Designing a minibinder against an archaeal methyltransferase

The target is the constitutive methylated-DNA--protein-cysteine methyltransferase from Archaea, possibly one domain of it. This family repairs DNA by moving alkyl groups from damaged bases onto one of its own cysteines.

Target sequence: MVSFRCFEENKNTVLDQVRFFVNETDALNYILREKLEIFEDNSLTDCKEILALKELILNYLSGKNFNLFDSIKALNINLAEEEKFTTEFSRNVIKSLINLDRGEKTTYSEIGAKIGSKAYRAIGNVLRKNPLPLIIPCHRVLKKSGDIGGFMGESDKSWQVNLKKNLLKIEESN
Starting binder, 82 residues: SIKLRPIPFGKDEDGNDLFAIIKEDPDSDYIYYYLVKKTPDGILKVYPFRKNKKDNMFVVYERPPKKFKNFEDLLQFILEDN

In silico complex, binder last:
Amino acid sequence: MVSFRCFEENKNTVLDQVRFFVNETDALNYILREKLEIFEDNSLTDCKEILALKELILNYLSGKNFNLFDSIKALNINLAEEEKFTTEFSRNVIKSLINLDRGEKTTYSEIGAKIGSKAYRAIGNVLRKNPLPLIIPCHRVLKKSGDIGGFMGESDKSWQVNLKKNLLKIEESN
Amino acid sequence: SIKLRPIPFGKDEDGNDLFAIIKEDPDSDYIYYYLVKKTPDGILKVYPFRKNKKDNMFVVYERPPKKFKNFEDLLQFILEDN
Repeated sequence: MVSFRCFEENKNTVLDQVRFFVNETDALNYILREKLEIFEDNSLTDCKEILALKELILNYLSGKNFNLFDSIKALNINLAEEEKFTTEFSRNVIKSLINLDRGEKTTYSEIGAKIGSKAYRAIGNVLRKNPLPLIIPCHRVLKKSGDIGGFMGESDKSWQVNLKKNLLKIEESN
Repeated sequence: SIKLRPIPFGKDEDGNDLFAIIKEDPDSDYIYYYLVKKTPDGILKVYPFRKNKKDNMFVVYERPPKKFKNFEDLLQFILEDN
């Protein structure tokens, strides 16, 4: 179960958050408990960009082979990367992930080499705090050993790690 | 044929009662969700949205709720909503 939290800013659609849930009830409870700020939005639920976003995500999860990040950027949806990744270090980490092709995998040490840093714990913190999983593909980062590693702050036999395995499998099946 | 399924979520920090009503219509491609905050004064703040039955995703917006003075008015809105 996944939610995409959007809002309108200056008549542009902003995708603020992607969040995964183990079930629908947990998703509904989370969505309702979030503090709601009132926006004047007469058209956001009928917005063609949002309908197109939903179709891209469904096609991607069904195993169709395309670059999800590039396709979403083409929808005129603001990902607000500058507000989400405020340091040059974090932006360099994210850039290395976005440049991975579908089906490619990397490691913390390979990211470090690419950005000229041995701060692997700091790289891990950037990935753990990623507000746009799936779209910014932190699930493609493995341990040097080849172990799956963590996902969304969980590292053991969790539903989050199982989701990471399933995302990698979807990306390999085409 | 249309089924309404309430799901309670308890209270929030402000003392609002939180619950959802799920509307399932066998003839629709969509499931309809009505997220409700009931204020201590009895006002029902309702956040309606829908999801295609074939997907596992929500698109959630921050927007003003619809407000109802009582559950009977909310129920009428839910049954007429498409």

Structures and effects on binding alike are computed by a structure prediction model, not measured. Mutations are tried in turn on the working design, the best-ranked version so far.

The site on the target combines an edge strand (M1 to F7), a helix (E24 to R33), the loop after it (E34 to D46) and a second helix (I50 to L61). The binder's last strand, residues 57 to 61, runs beside the target's edge strand: backbone hydrogen bonds link binder N56, F58 and V60 to target V2, F4 and C6. F58 also reaches the first helix, and M57 faces the second. Binder F9, L18, Y33 and L35 cover the first helix, where L28 and L32 offer greasy surface, E24 a negative charge and R33 a positive one.

1. Binder D12, on the first strand, sits near target R33 but makes little contact with it. The mutation is D12W. Does a large aromatic ring use this spot better?

Result: The mutant ranks worse, and D12 stays. W12 does lie against R33, so contact is gained. A likely cost is the loss of a negative charge beside a positive one.

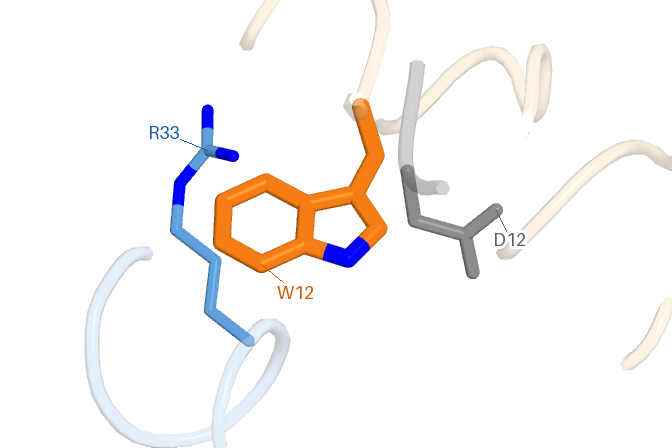
D12W with target R33; the old side chain is gray, the new one orange and the target's residue blue. Throughout, dashed lines are the polar contacts of just the one model drawn; the text counts only contacts that most of the models share.

2. Y61, on the binder's last strand, rests its ring on target C6. The mutation Y61E puts a charged, flexible side chain there. Can polar contacts replace the ring?

Result: Predicted binding is essentially unchanged, and Y61 is kept. E61 touches target S43 and L44 and hydrogen-bonds to T45 and to the backbone of L44 and T45, while binder N56 loses its contact with M1. The new polar contacts probably offset what the ring gave.

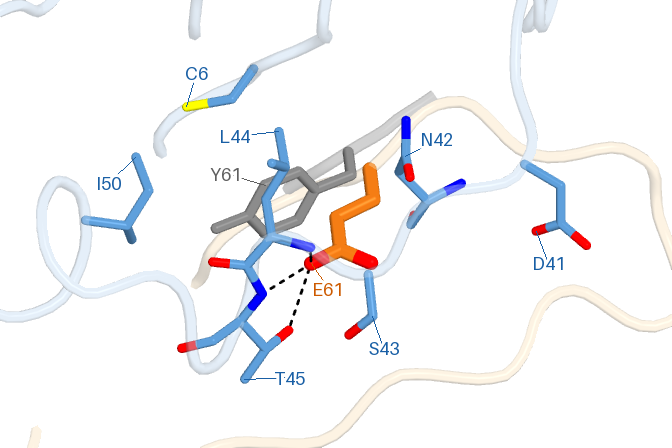
Y61E, with target residues C6, S43, L44 and T45 among those drawn.

3. Two mutations come together, V60Y and E62K. V60's side chain touches target I31, while its backbone bonds to F4 and C6. E62, in the loop just after, lies near R5, C6, E37 and F39 with little real contact. What does the pair do?

Result: The double mutant is a better predicted binder, and both mutations are carried forward. Y60 keeps the backbone bonds, spreads over target F4, R5, I31 and L36, and hydrogen-bonds to E34. K62 forms a salt bridge with D16 and touches R5, F7 and F39, despite sharing R5's positive charge. Larger side chains with suitable polar ends plausibly help, but the gain can't be divided between them.

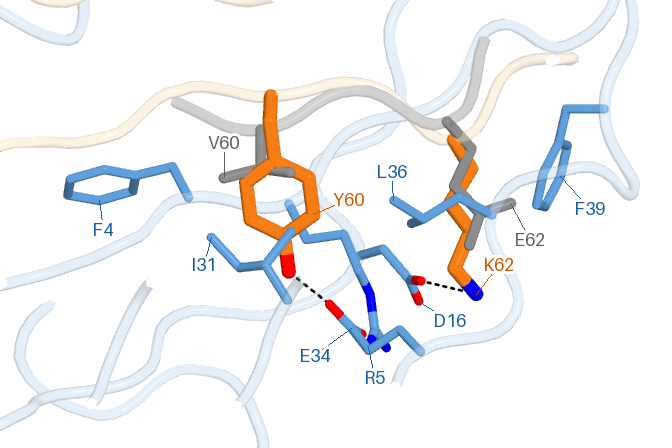
V60Y and E62K, with target residues R5, D16, I31, E34 and L36 among those drawn.

4. Y61 now touches target C6 and F7. The mutation Y61T leaves a short side chain with a hydroxyl. Is the ring needed?

Result: The mutation is predicted to be tolerated, with no clear change in rank, and Y61 stays. T61 hydrogen-bonds to the backbone of C6 and touches L44. Nearby, K62 loses its salt bridge with D16 and its backbone bond to C6, while Y60 gains contact with S3. These shifts may roughly cancel.

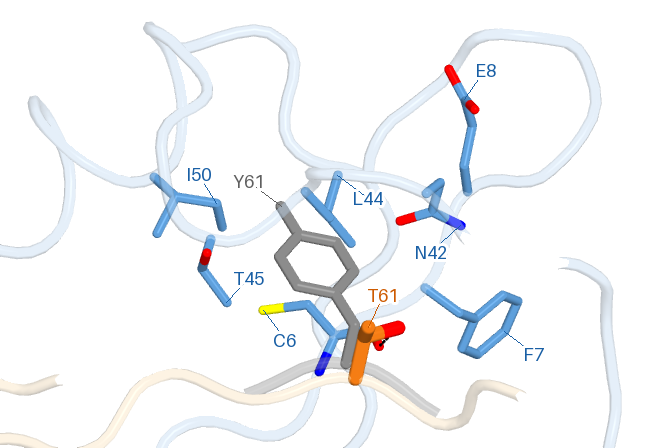
Y61T, with target residues C6, F7, L44 and T45 among those drawn.

5. Binder K51, on the fourth strand, lies near target M1 and E24, touching them only lightly. The mutation is K51I. Does a greasy side chain suit this edge?

Result: The mutant is far inferior by the score, and K51 stays. The model no longer settles on a trustworthy placement of the binder, so there are no new contacts to interpret. Losing a positive charge near E24 may contribute, but the contacts don't explain so large a drop.

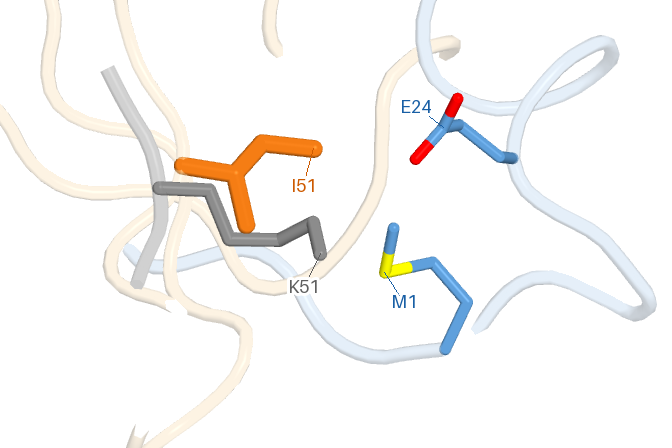
K51I laid onto the earlier design's pose, with target residues M1 and E24.

6. P64 sits in the loop after the last strand, against target F39, E40 and D41. The mutation P64T trades a rigid, nonpolar side chain for a small polar one. Does the loop gain from it?

Result: The mutant ranks better, and T64 joins the working design. Its side chain hydrogen-bonds to the backbone of target I38, which proline's side chain cannot do. That bond probably outweighs the contacts given up.

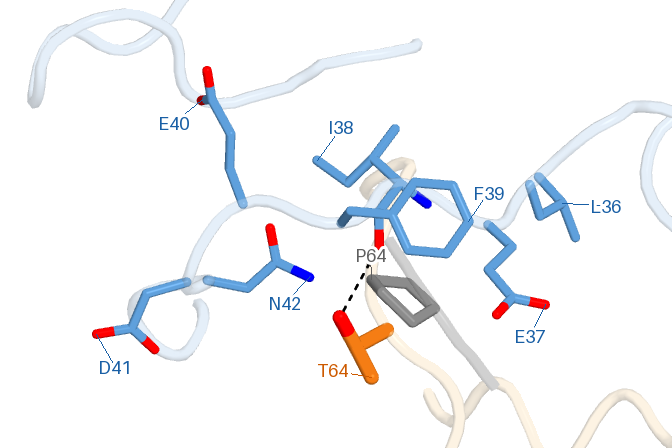
P64T, with target residues I38, F39, E40 and D41 among those drawn.

7. V59, on the last strand, touches target F4, I50 and K54. The mutation V59L adds a little greasy bulk. Does the longer side chain fill the space better?

Result: Predicted binding is about the same, and V59 is retained. L59 keeps I50 but loses F4 and K54, while neighboring Y61 gains L44. The extra size seems to redistribute contact rather than add to it.

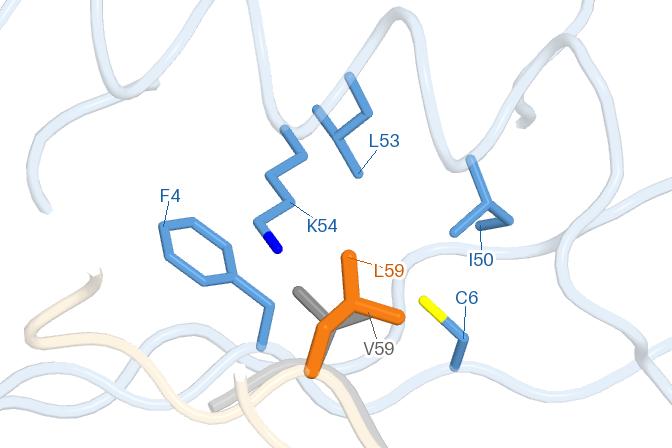
V59L, with target residues F4, I50 and K54 among those drawn.

8. Binder Y33, on the third strand, hydrogen-bonds to target E24 and lays its ring on E24 and L28. The mutation is Y33R. Is a full positive charge opposite E24 worth more than the ring?

Result: The mutant is a poorer predicted binder, and Y33 stays. R33 does form a salt bridge with E24 and still touches L28. The charge pairing apparently doesn't repay the loss of the aromatic ring.

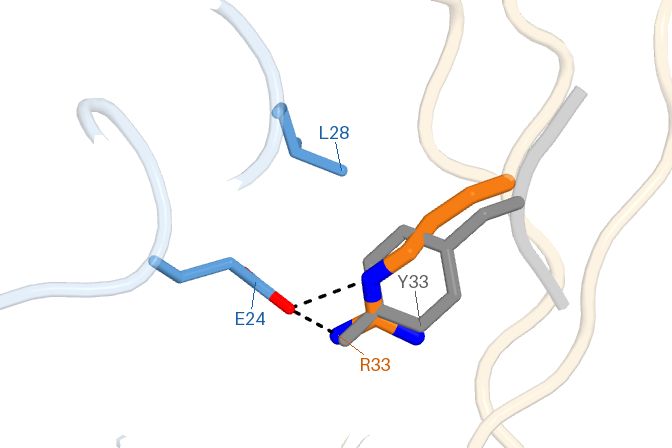
Y33R with target residues E24 and L28.

9. Two mutations on the first strand are paired, F9L and K11L. F9 covers target T25, L28, N29 and L32, and its backbone bonds to R33. K11 contributes only a backbone bond to R33. Can two leucines do the same work?

Result: The double mutant ranks worse, and neither mutation is kept. Both backbone bonds survive, but L9 touches only N29, and binder K37 loses its hydrogen bonds to the backbone of L32 and E34. The smaller side chain at 9 probably covers the helix less well, though K11L may share the blame.

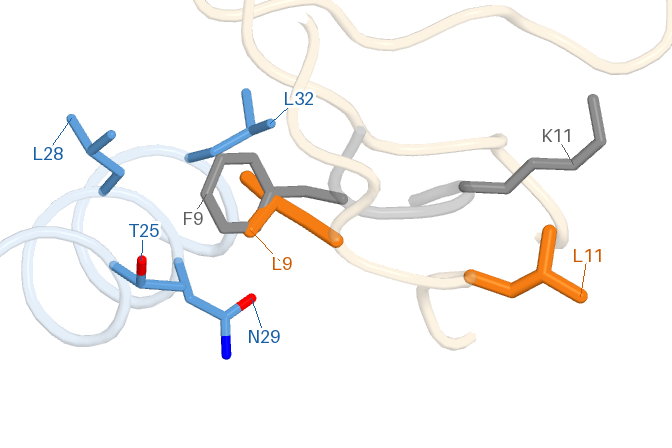
F9L and K11L with target residues T25, L28, N29 and L32.

10. Y60 now touches target S3, F4, R5, I31 and L36 and hydrogen-bonds to E34. The mutation Y60R keeps the length but brings a positive charge. Does a stronger partner for E34 help?

Result: Predicted binding is reduced, and Y60 remains. R60 forms a salt bridge with E34 and hydrogen-bonds to S3 and Q17, but loses contact with F4 and L36. Its charge also sits near target R5, a likely penalty.

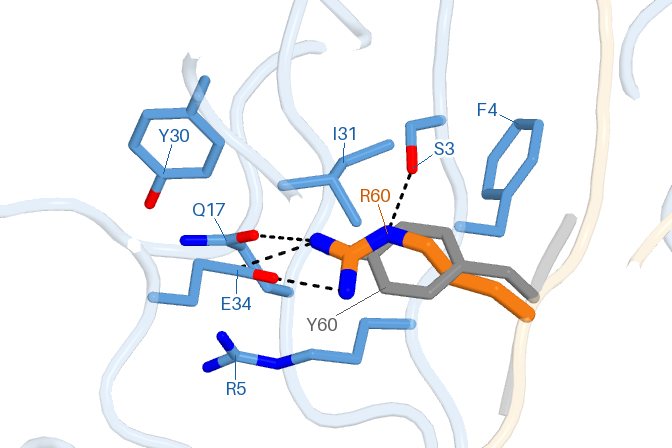
Y60R, with target residues S3, F4, R5, Q17, I31 and E34 among those drawn.

11. The same tyrosine is tested with Y60M, which is greasy and flexible but has neither ring nor hydroxyl. Is nonpolar contact enough here?

Result: The mutant is inferior by the score, and Y60 stays again. M60 still touches R5 and I31 and keeps the backbone bonds, but the hydrogen bond to E34 and the contacts with S3, F4 and L36 are gone. Methionine probably cannot supply both the coverage and the polar contact.

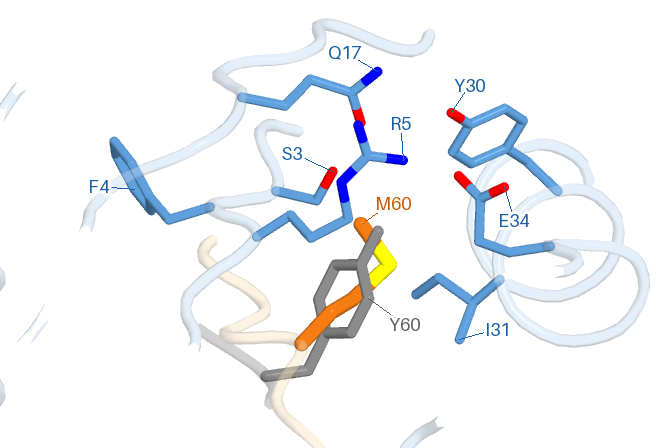
Y60M, with target residues S3, F4, R5, I31 and E34 among those drawn.

12. K62 pairs with target D16 and touches R5, F7 and L36. The mutation K62R preserves the positive charge. Are the two basic side chains interchangeable?

Result: They are not, by the prediction: the mutant ranks worse, and K62 is kept. R62 holds the salt bridge with D16 and adds a hydrogen bond to the backbone of K35, but gives up F7 and L36. Binder T64 also loses its bond to I38. Since the charge is unchanged, arginine's bulkier end may be what disturbs the loop.

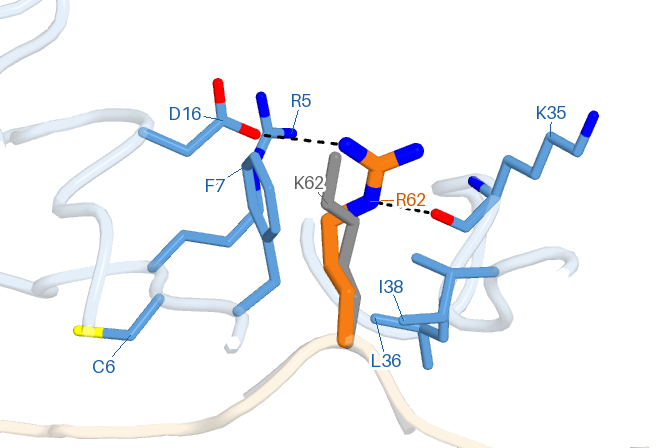
K62R, with target residues R5, F7, D16, K35, L36 and I38 among those drawn.

13. F9L returns, now with Y47V. F9 covers target T25, L28, N29 and L32; Y47, on the fourth strand, rests on L36. Does trimming both side chains cost anything?

Result: The double mutant is a poorer predicted binder, and both aromatics stay. L9 keeps L28 and N29 but loses T25 and L32, and V47 hardly meets L36. Less greasy coverage is a plausible cause, though the two effects can't be separated.

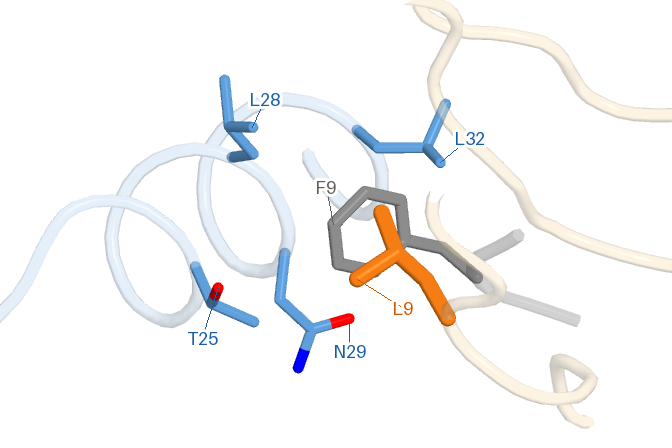
The F9L change of this double mutant, with target residues T25, L28, N29 and L32.

14. M57, at the start of the last strand, touches target V2, F4, K54, I57 and L58. The mutation M57W swaps a flexible side chain for a broad aromatic one. Does the second helix accept it?

Result: The mutation is predicted to be strongly advantageous: the mutant ranks far better, and W57 enters the working design. It keeps every earlier contact and adds L61. Binder R5 also gains a salt bridge with E24, although F58 loses E24, A27 and L28. The large ring probably covers this mostly greasy patch more fully.

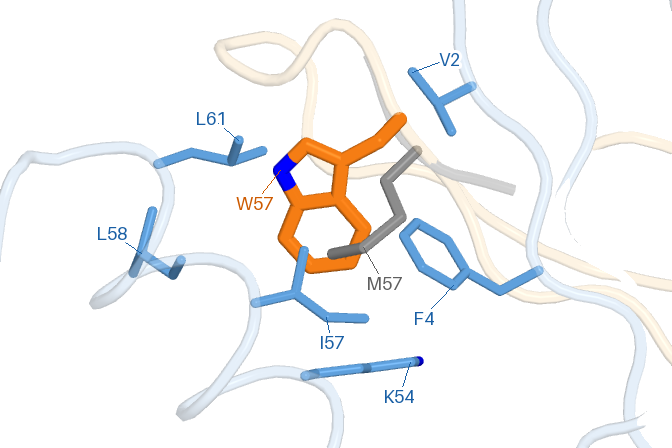
M57W with target residues V2, F4, K54, I57, L58 and L61.

15. L18, on the second strand, rests on target L32 and R33. The mutation L18Y offers a bigger, more polar side chain. Does size help here too?

Result: The mutant ranks far worse, and L18 stays. Y18 touches the same two residues, so its own contacts don't explain the drop. Around it, F9 loses T25, K11 its backbone bond to R33, and K37 its bond to the backbone of L32. The added bulk may unsettle these neighbors.

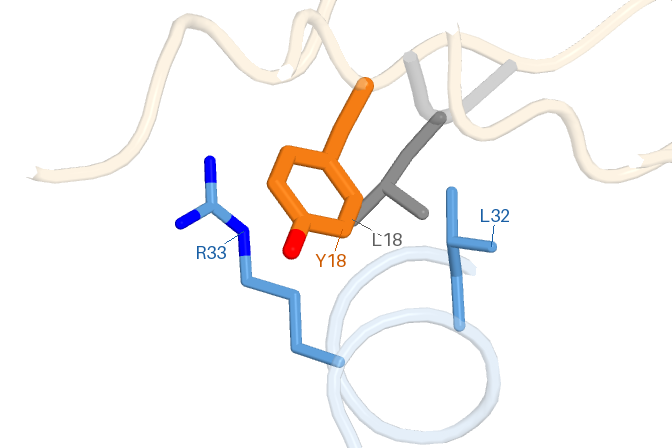
L18Y with target residues L32 and R33.

16. Y47 still rests on target L36. The mutation Y47E puts a negative charge in its place. Can this position do without its ring?

Result: Predicted binding is reduced, and Y47 remains. E47 only grazes I31. Binder E13 gains a salt bridge with K35, but K45 loses its own with E37. A charged side chain is probably a poor substitute for an aromatic one beside greasy L36.

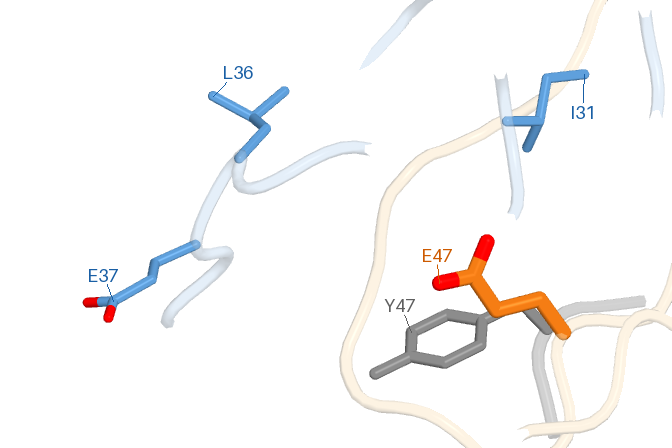
Y47E with target residues I31, L36 and E37.

17. Y33R returns together with K51Y. Y33 hydrogen-bonds to target E24 and covers E24 and L28; K51 lies close to M1. Do the two together suit E24 better?

Result: The double mutant ranks worse, and neither mutation is adopted. R33 forms a salt bridge with E24 and Y51 hydrogen-bonds to it, but R33 no longer reaches L28, and binder R5 loses its own bridge to E24. Crowding several polar partners around one glutamate may bring little, though the two shares remain unknown.

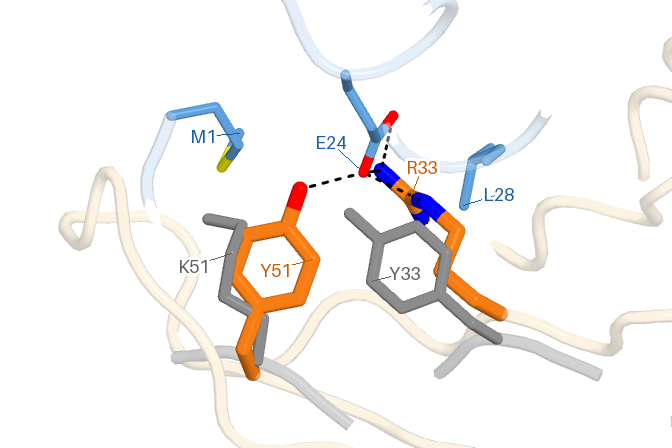
Y33R and K51Y with target residues M1, E24 and L28.

The overall best is therefore the working design carrying V60Y, E62K, P64T and M57W, which ranks far better than the start.

Final binder: SIKLRPIPFGKDEDGNDLFAIIKEDPDSDYIYYYLVKKTPDGILKVYPFRKNKKDNWFVYYKRTPKKFKNFEDLLQFILEDN

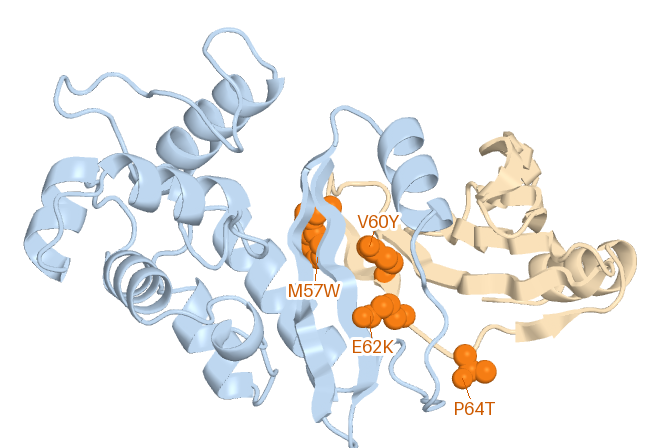
The whole final complex, target pale blue and binder pale orange, with the side chains that differ from the start as orange spheres.

What does this target want from a binder? The predictions favor a broad aromatic at 57, where tryptophan covers V2, F4 and the second helix. At 60 they favor tyrosine, which combines greasy contact with a hydrogen bond to E34; arginine and methionine each fall short. Lysine at 62 suits D16 and outranks arginine, though its advantage over the original glutamate was seen only alongside V60Y. Threonine at 64 is preferred to proline.

Against the first helix, keep tyrosine at 33 and leucine at 18. Phenylalanine at 9 also looks worth keeping, but leucine was tried there only in company. Tyrosine at 47 suits L36 better than glutamate does, and probably better than valine, which was tested only with F9L. Positions 59 and 61 are more forgiving.

Avoid isoleucine at 51, tryptophan at 12, and the assumption that more charge or more bulk always helps. A salt bridge to E24 or E34 does not make up for a lost tyrosine, and a larger ring that excels at 57 has no counterpart at 18. These are predicted preferences; whether any of these designs binds is still unknown.